The starting design was a 94-residue helical minibinder with no settled place on its target, a TIGR02265 family protein from Myxococcus sp. MxC21-1: the modelling could not position it with confidence.

Target sequence, possibly one domain of the protein: MTLLYRAADALEPLLGPEDAVFHACGEKDVTRFSTGPGMLIFGIISRGDPQKLFAGAQMGYGAAVSYGSRDYVPTGPTSGTLHMRRDMLPPAYHEGILTGALKVLGLQGTARATPRGIDSADYDIQWA

Starting design: SRKKELEEFKEELGDLENMAAKVLMNDDLSPEEKIKRLRKIKKKLKKFKKRVEKAVKEVDDPDEEKFKRKFDVAVNQVYIFIVMINMLIDKYSQ

All structures and binding outcomes here were computed, and none was measured. Each design was made from the incumbent, the best so far, and compared with it. Swaps always refer to binder residues.

## Design 1: positions 69 and 83

Upon Arg69Glu + Val83Leu, the complex was predicted to form more readily, and this design became the incumbent. A defined pose emerged, with both residues on the binder's third helix facing the target. Glu69 lay against the target's Tyr67 and formed a salt bridge with its Arg86, while Leu83 reached the target's Cys25 and Asp29. Removing a possible charge repulsion and lengthening a hydrophobic side chain could each have helped, but their effects were not separated.

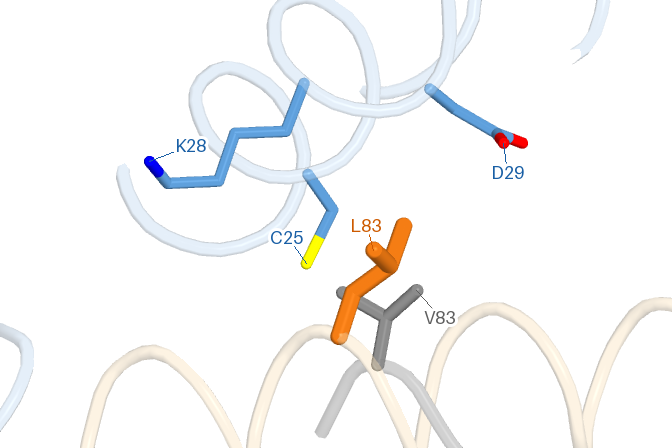
Val83Leu near the target's Cys25, Lys28 and Asp29, with the old side chain in gray, the new in orange and target residues in blue. Dashes in these pictures mark polar contacts in a single prediction; a bond that most other predictions lack is treated as absent in the text.

## Design 2: position 24

After Leu24Ala, the binder showed a gain in predicted affinity, and the swap was kept. On the first helix, Leu24 had rested on the target's Leu11 and Leu14, which alanine only grazed. Met25 now met the target's Leu14 and Met87 its Val21, while Asn18 lost a hydrogen bond to the target's Arg6 and Met84 left its Leu11 and Phe22. The smaller residue may have let the helices settle differently, though these mixed changes do not clearly explain the gain.

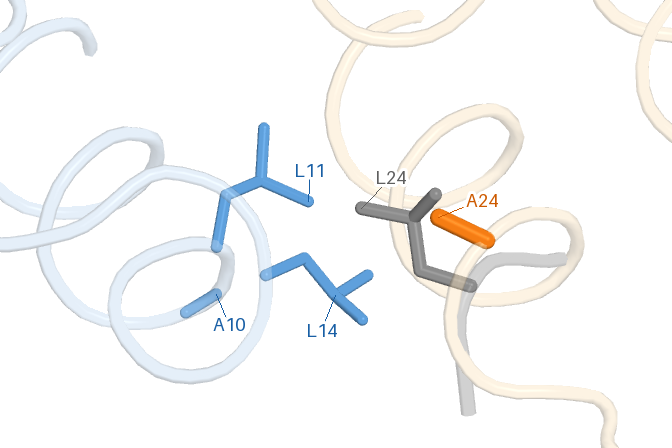
Leu24Ala beside the target's Ala10, Leu11 and Leu14.

## Design 3: position 87

Met87Arg probably left the binder holding the target less tightly, according to the prediction. Met87, on the third helix, had covered the target's nonpolar Val21 and Ala24. Arginine sat in a different pose, touching the target's Gly16 and Phe22 and pairing with its Glu18. The new salt bridge apparently did not make up for the original fit.

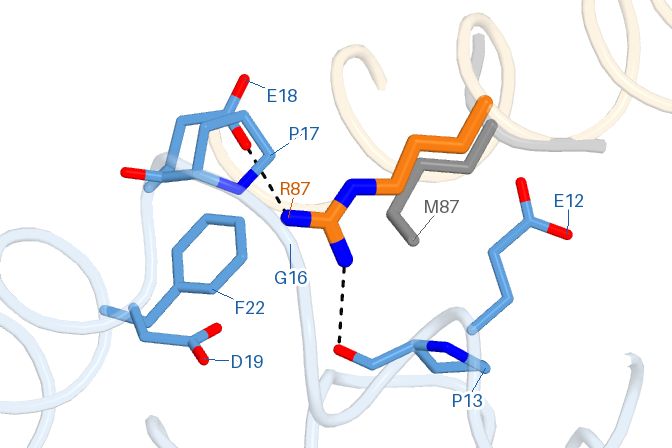
Met87Arg near the target's Gly16, Glu18 and Phe22, with the old binder laid onto the new pose.

## Design 4: position 79

Once Tyr79Ser was made, the modelled interaction was about as strong as the incumbent's. The tyrosine, on the third helix, had leaned on the target's Arg32, whereas serine made no lasting contact. That contact therefore seemed to contribute little. The incumbent kept its tyrosine.

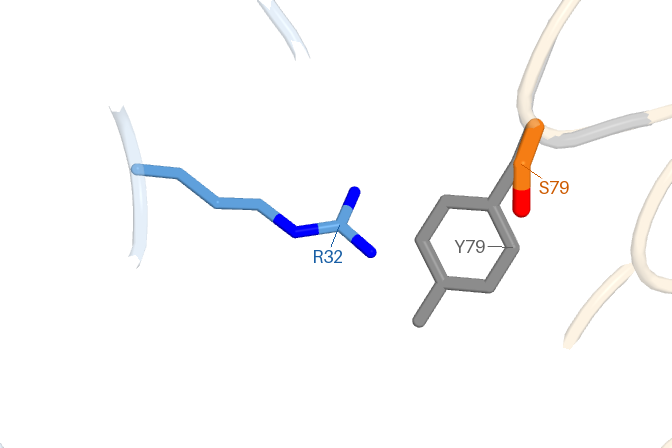
Tyr79Ser beside the target's Arg32.

## Design 5: position 77

In the computed complex, the Gln77Tyr variant bound less favorably than the incumbent and was dropped. Both side chains touched the target's Leu4 from the third helix, but with tyrosine present, the binder's Ile80 lost contact with the target's Phe22. The bulky ring may have disturbed nearby packing without adding any of its own.

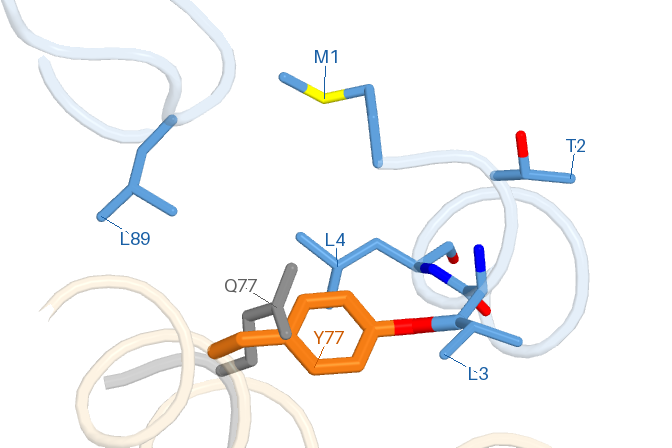
Gln77Tyr near the target's Thr2, Leu3 and Leu4.

## Design 6: positions 10, 13, 72 and 80

Lys10Arg + Leu13Gly + Asp72Gln + Ile80Thr was predicted to be strongly detrimental to binding, and no reliable pose remained. On the first helix, Leu13 had packed against the target's Leu3, which Lys10 only brushed. On the third, Asp72 had hydrogen-bonded to the side chain and backbone of the target's Ser66, and Ile80 had nestled among its Leu4, Phe22, Cys25, Leu89 and Tyr93. Polar threonine seems ill-suited to that hydrophobic pocket, but glycine can also weaken a helix, and no single swap can be blamed.

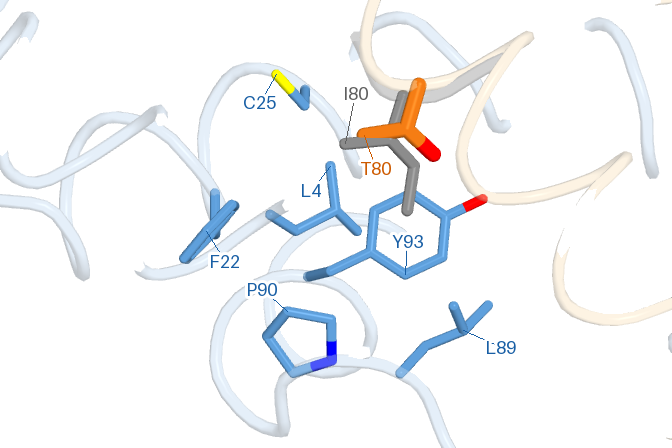
Ile80Thr among the target's Leu4, Phe22, Cys25, Leu89 and Tyr93, with the variant laid onto the incumbent's pose.

## Design 7: positions 79 and 80

With Tyr79Ala + Ile80Ala, the complex was predicted to form far less readily, and the binder could not be placed with confidence. The swaps removed the ring beside the target's Arg32 and most of the side chain filling the pocket by its Leu4 and Tyr93. Since serine had been tolerated at 79, the emptied pocket was the likelier cause, although Ile80Ala was not tested alone.

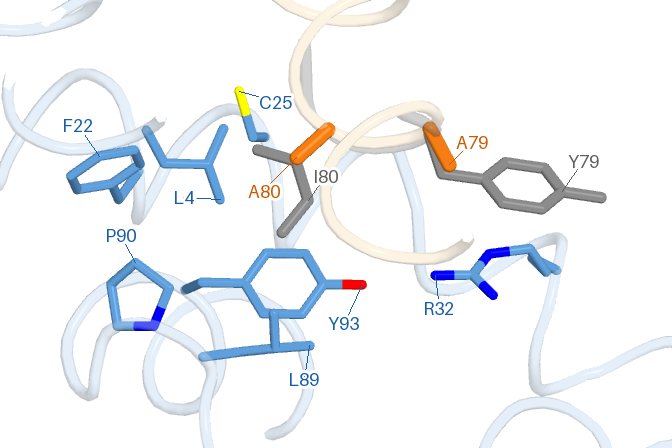
Tyr79Ala + Ile80Ala near the target's Arg32, Leu4, Phe22 and Tyr93, with the variant laid onto the incumbent's pose.

## Design 8: positions 25, 88, 90 and 91

Met25Phe + Leu88Tyr + Asp90Gly + Lys91Arg brought a large loss in predicted affinity, leaving the pose uncertain. Met25, Leu88 and Lys91 had all touched the target's Leu14, with Met25 also reaching its Pro13 and Leu88 its Leu11 and Leu15. Asp90 had only skimmed the target's Lys28. Larger side chains may have crowded this leucine patch, or glycine may have loosened the third helix.

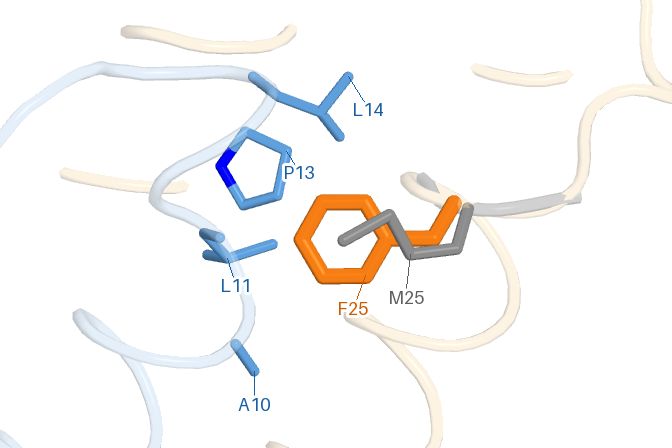
Met25Phe near the target's Pro13 and Leu14, with the variant laid onto the incumbent's pose.

## Design 9: position 69

Glu69Trp was expected to leave the binder holding the target about as tightly, so the incumbent stayed. Glutamate's packing on the target's Tyr67 and salt bridge to its Arg86 gave way to glancing contacts with its Tyr67 and Met88. The salt bridge thus looked dispensable, despite having arrived with the first defined pose.

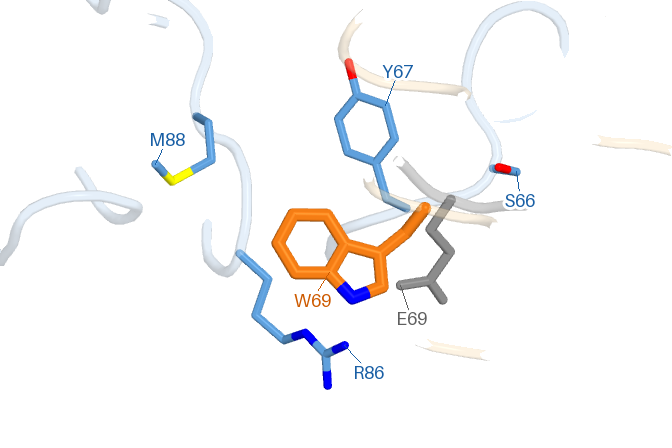
Glu69Trp near the target's Tyr67, Arg86 and Met88.

## Design 10: position 88

Once Leu88Glu was made, the modelled interaction was severely undermined, and the pose was no longer dependable. Leu88, late in the third helix, had sat against the target's Leu11, Leu14 and Leu15. A carboxylate there would have to shed water with no charged partner to compensate, a likely reason why this one swap cost so much.

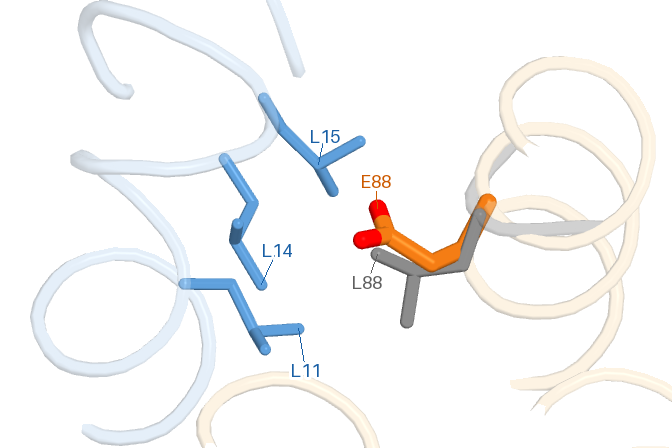
Leu88Glu against the target's Leu11, Leu14 and Leu15, with the variant laid onto the incumbent's pose.

## Design 11: position 73

The Val73Leu variant bound more favorably in the computed complex and became the incumbent. Valine, on the third helix, had touched the target's loop residues Tyr67 and Met88. Leucine kept both and also reached the target's Met1 and Leu89. Its extra length probably filled hydrophobic space that valine had left open.

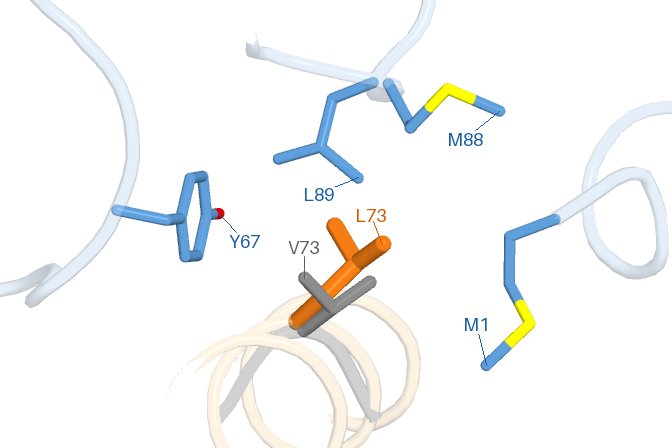
Val73Leu among the target's Met1, Tyr67, Met88 and Leu89.

## Design 12: positions 25, 77, 87 and 92

Met25Tyr + Gln77Glu + Met87Leu + Tyr92Phe was predicted to benefit binding, and all four swaps were carried forward. Tyr25 stayed on the target's Leu14 and added a hydrogen bond to the backbone of its Ala10. Gln77 had touched the target's Met1 and Leu4, whereas Glu77 touched its Thr2 and Leu4 and hydrogen-bonded to the backbone of its Leu3.

Position 87 kept the target's Leu15 but traded its Val21 for Lys28. Phe92, like the tyrosine before it, hardly met the target's Leu14, and Tyr79 gained contact with its Asp29. The two new hydrogen bonds plausibly helped, but the gain belongs to the set.

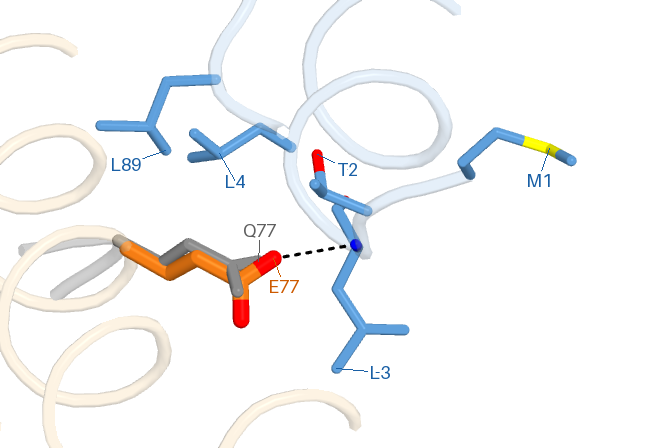
Gln77Glu near the target's Met1, Thr2, Leu3 and Leu4.

## Design 13: position 77

Upon Glu77Ala, the complex was predicted to form far less readily. Alanine still touched the target's Leu4 but lost its Thr2 and the hydrogen bond to its Leu3. Ile80 and Met84 picked up the target's Phe22 and Leu73 its Met1, while Met84 left its Ala7. Leu3 begins a target helix, where exposed backbone NH groups welcome a carboxylate, so glutamate probably supplied a cap that extra packing could not replace.

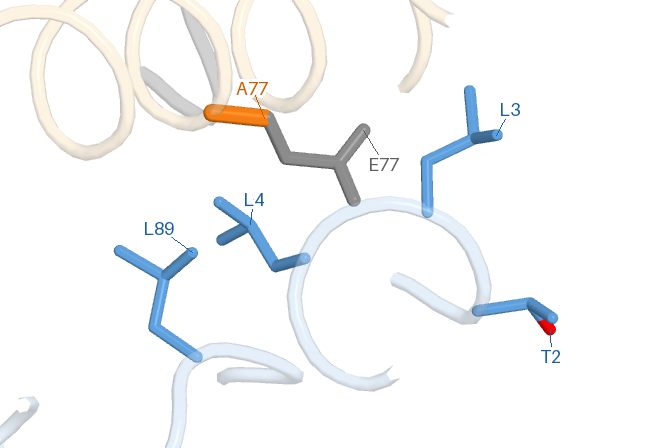
Glu77Ala near the target's Thr2, Leu3 and Leu4.

## Design 14: position 90

After Asp90Glu, predicted affinity was about level with the incumbent's, and the swap was not kept. Aspartate had scarcely reached the target's Lys28, while the longer glutamate formed a salt bridge with it. Water competes for charges at an interface's edge, which may be why the pairing added so little.

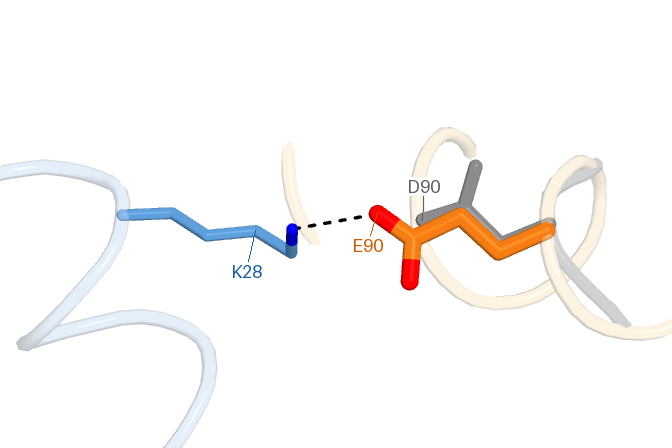
Asp90Glu beside the target's Lys28.

## Design 15: position 77

Glu77Asn was computed to leave the binder holding the target less tightly. Asparagine retained the target's Leu4 but neither its Thr2 nor the backbone hydrogen bond. Asn76 gained contact with the target's Leu89 and Tyr79 a hydrogen bond to its Asp29. Shorter and uncharged, asparagine seemed unable to cap the helix, though the loss was milder than with alanine.

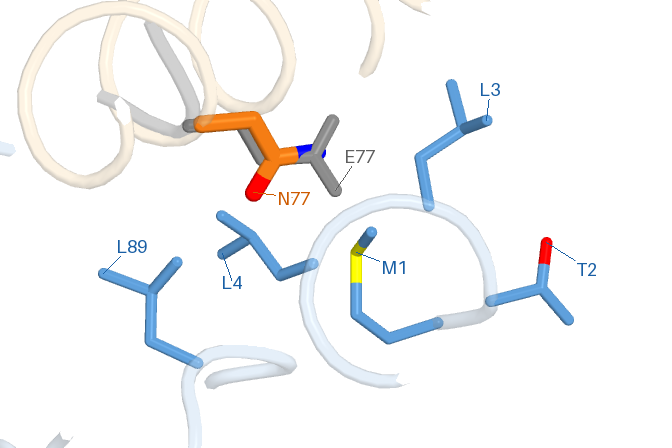
Glu77Asn near the target's Thr2, Leu3 and Leu4.

## Design 16: positions 17 and 84

Once Glu17Asp + Met84Lys was made, the predicted interaction weakened sharply, with no trustworthy pose. Glu17, on the first helix, had lain across the target's Leu3 and Ala7 and formed a salt bridge with its Arg6. Met84, on the third, had packed against the target's Ala7, Ala8 and Val21. Aspartate may have fallen short, and lysine would bring charge into a nonpolar site. Either could account for the loss.

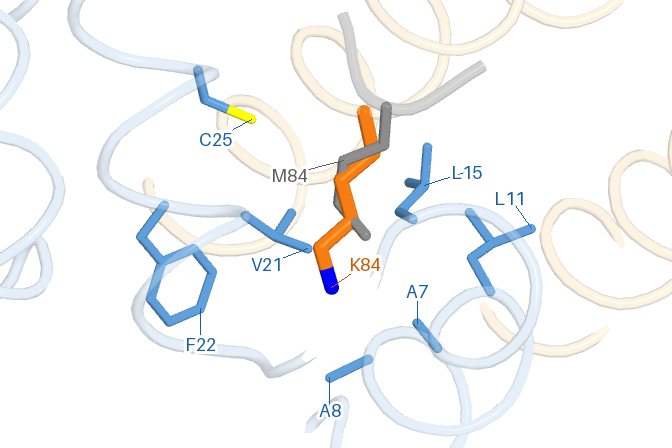
Met84Lys near the target's Ala7, Ala8 and Val21, with the variant laid onto the incumbent's pose.

## What the target wants

Design 12 was the best overall, with a confidently modelled interface and far better predicted binding than the start. It carried Leu24Ala + Met25Tyr + Arg69Glu + Val73Leu + Gln77Glu + Val83Leu + Met87Leu + Tyr92Phe.

Final design: SRKKELEEFKEELGDLENMAAKVAYNDDLSPEEKIKRLRKIKKKLKKFKKRVEKAVKEVDDPDEEKFKEKFDLAVNEVYIFILMINLLIDKFSQ

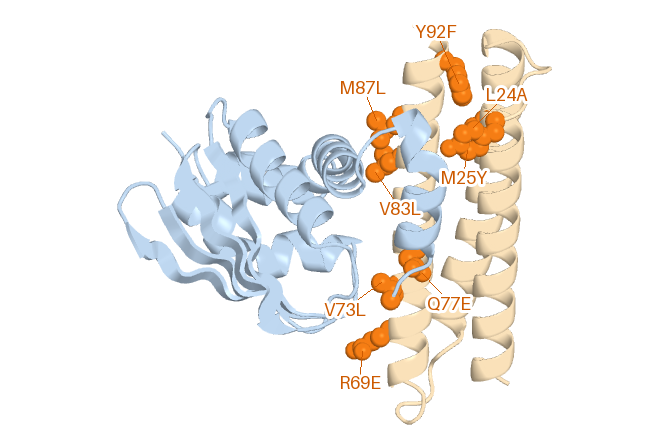
The whole final complex, with the target in pale blue, the binder in pale orange and side chains that differ from the start as orange spheres.

The predictions favor a hydrophobic stripe along the binder's third helix. Leu88 on the target's leucine patch and Leu73 against its loops have single-swap support, as does avoiding arginine at 87. Ile80, Leu83 and Met84 complete the stripe, though they were changed only in combinations. On the first helix, small Ala24 was preferred to leucine.

The clearest polar preference is Glu77, long enough to reach the target's backbone at Leu3. Glu17, Tyr25 and Asp72 also make polar contacts worth retaining, although their separate value is unknown. Positions 69, 79 and 90 look more forgiving, and gaining or losing a salt bridge at 69 or 90 mattered little. The predictions argue against putting charge in the hydrophobic stripe, shrinking Ile80, and placing a short or bulky aromatic side chain at 77.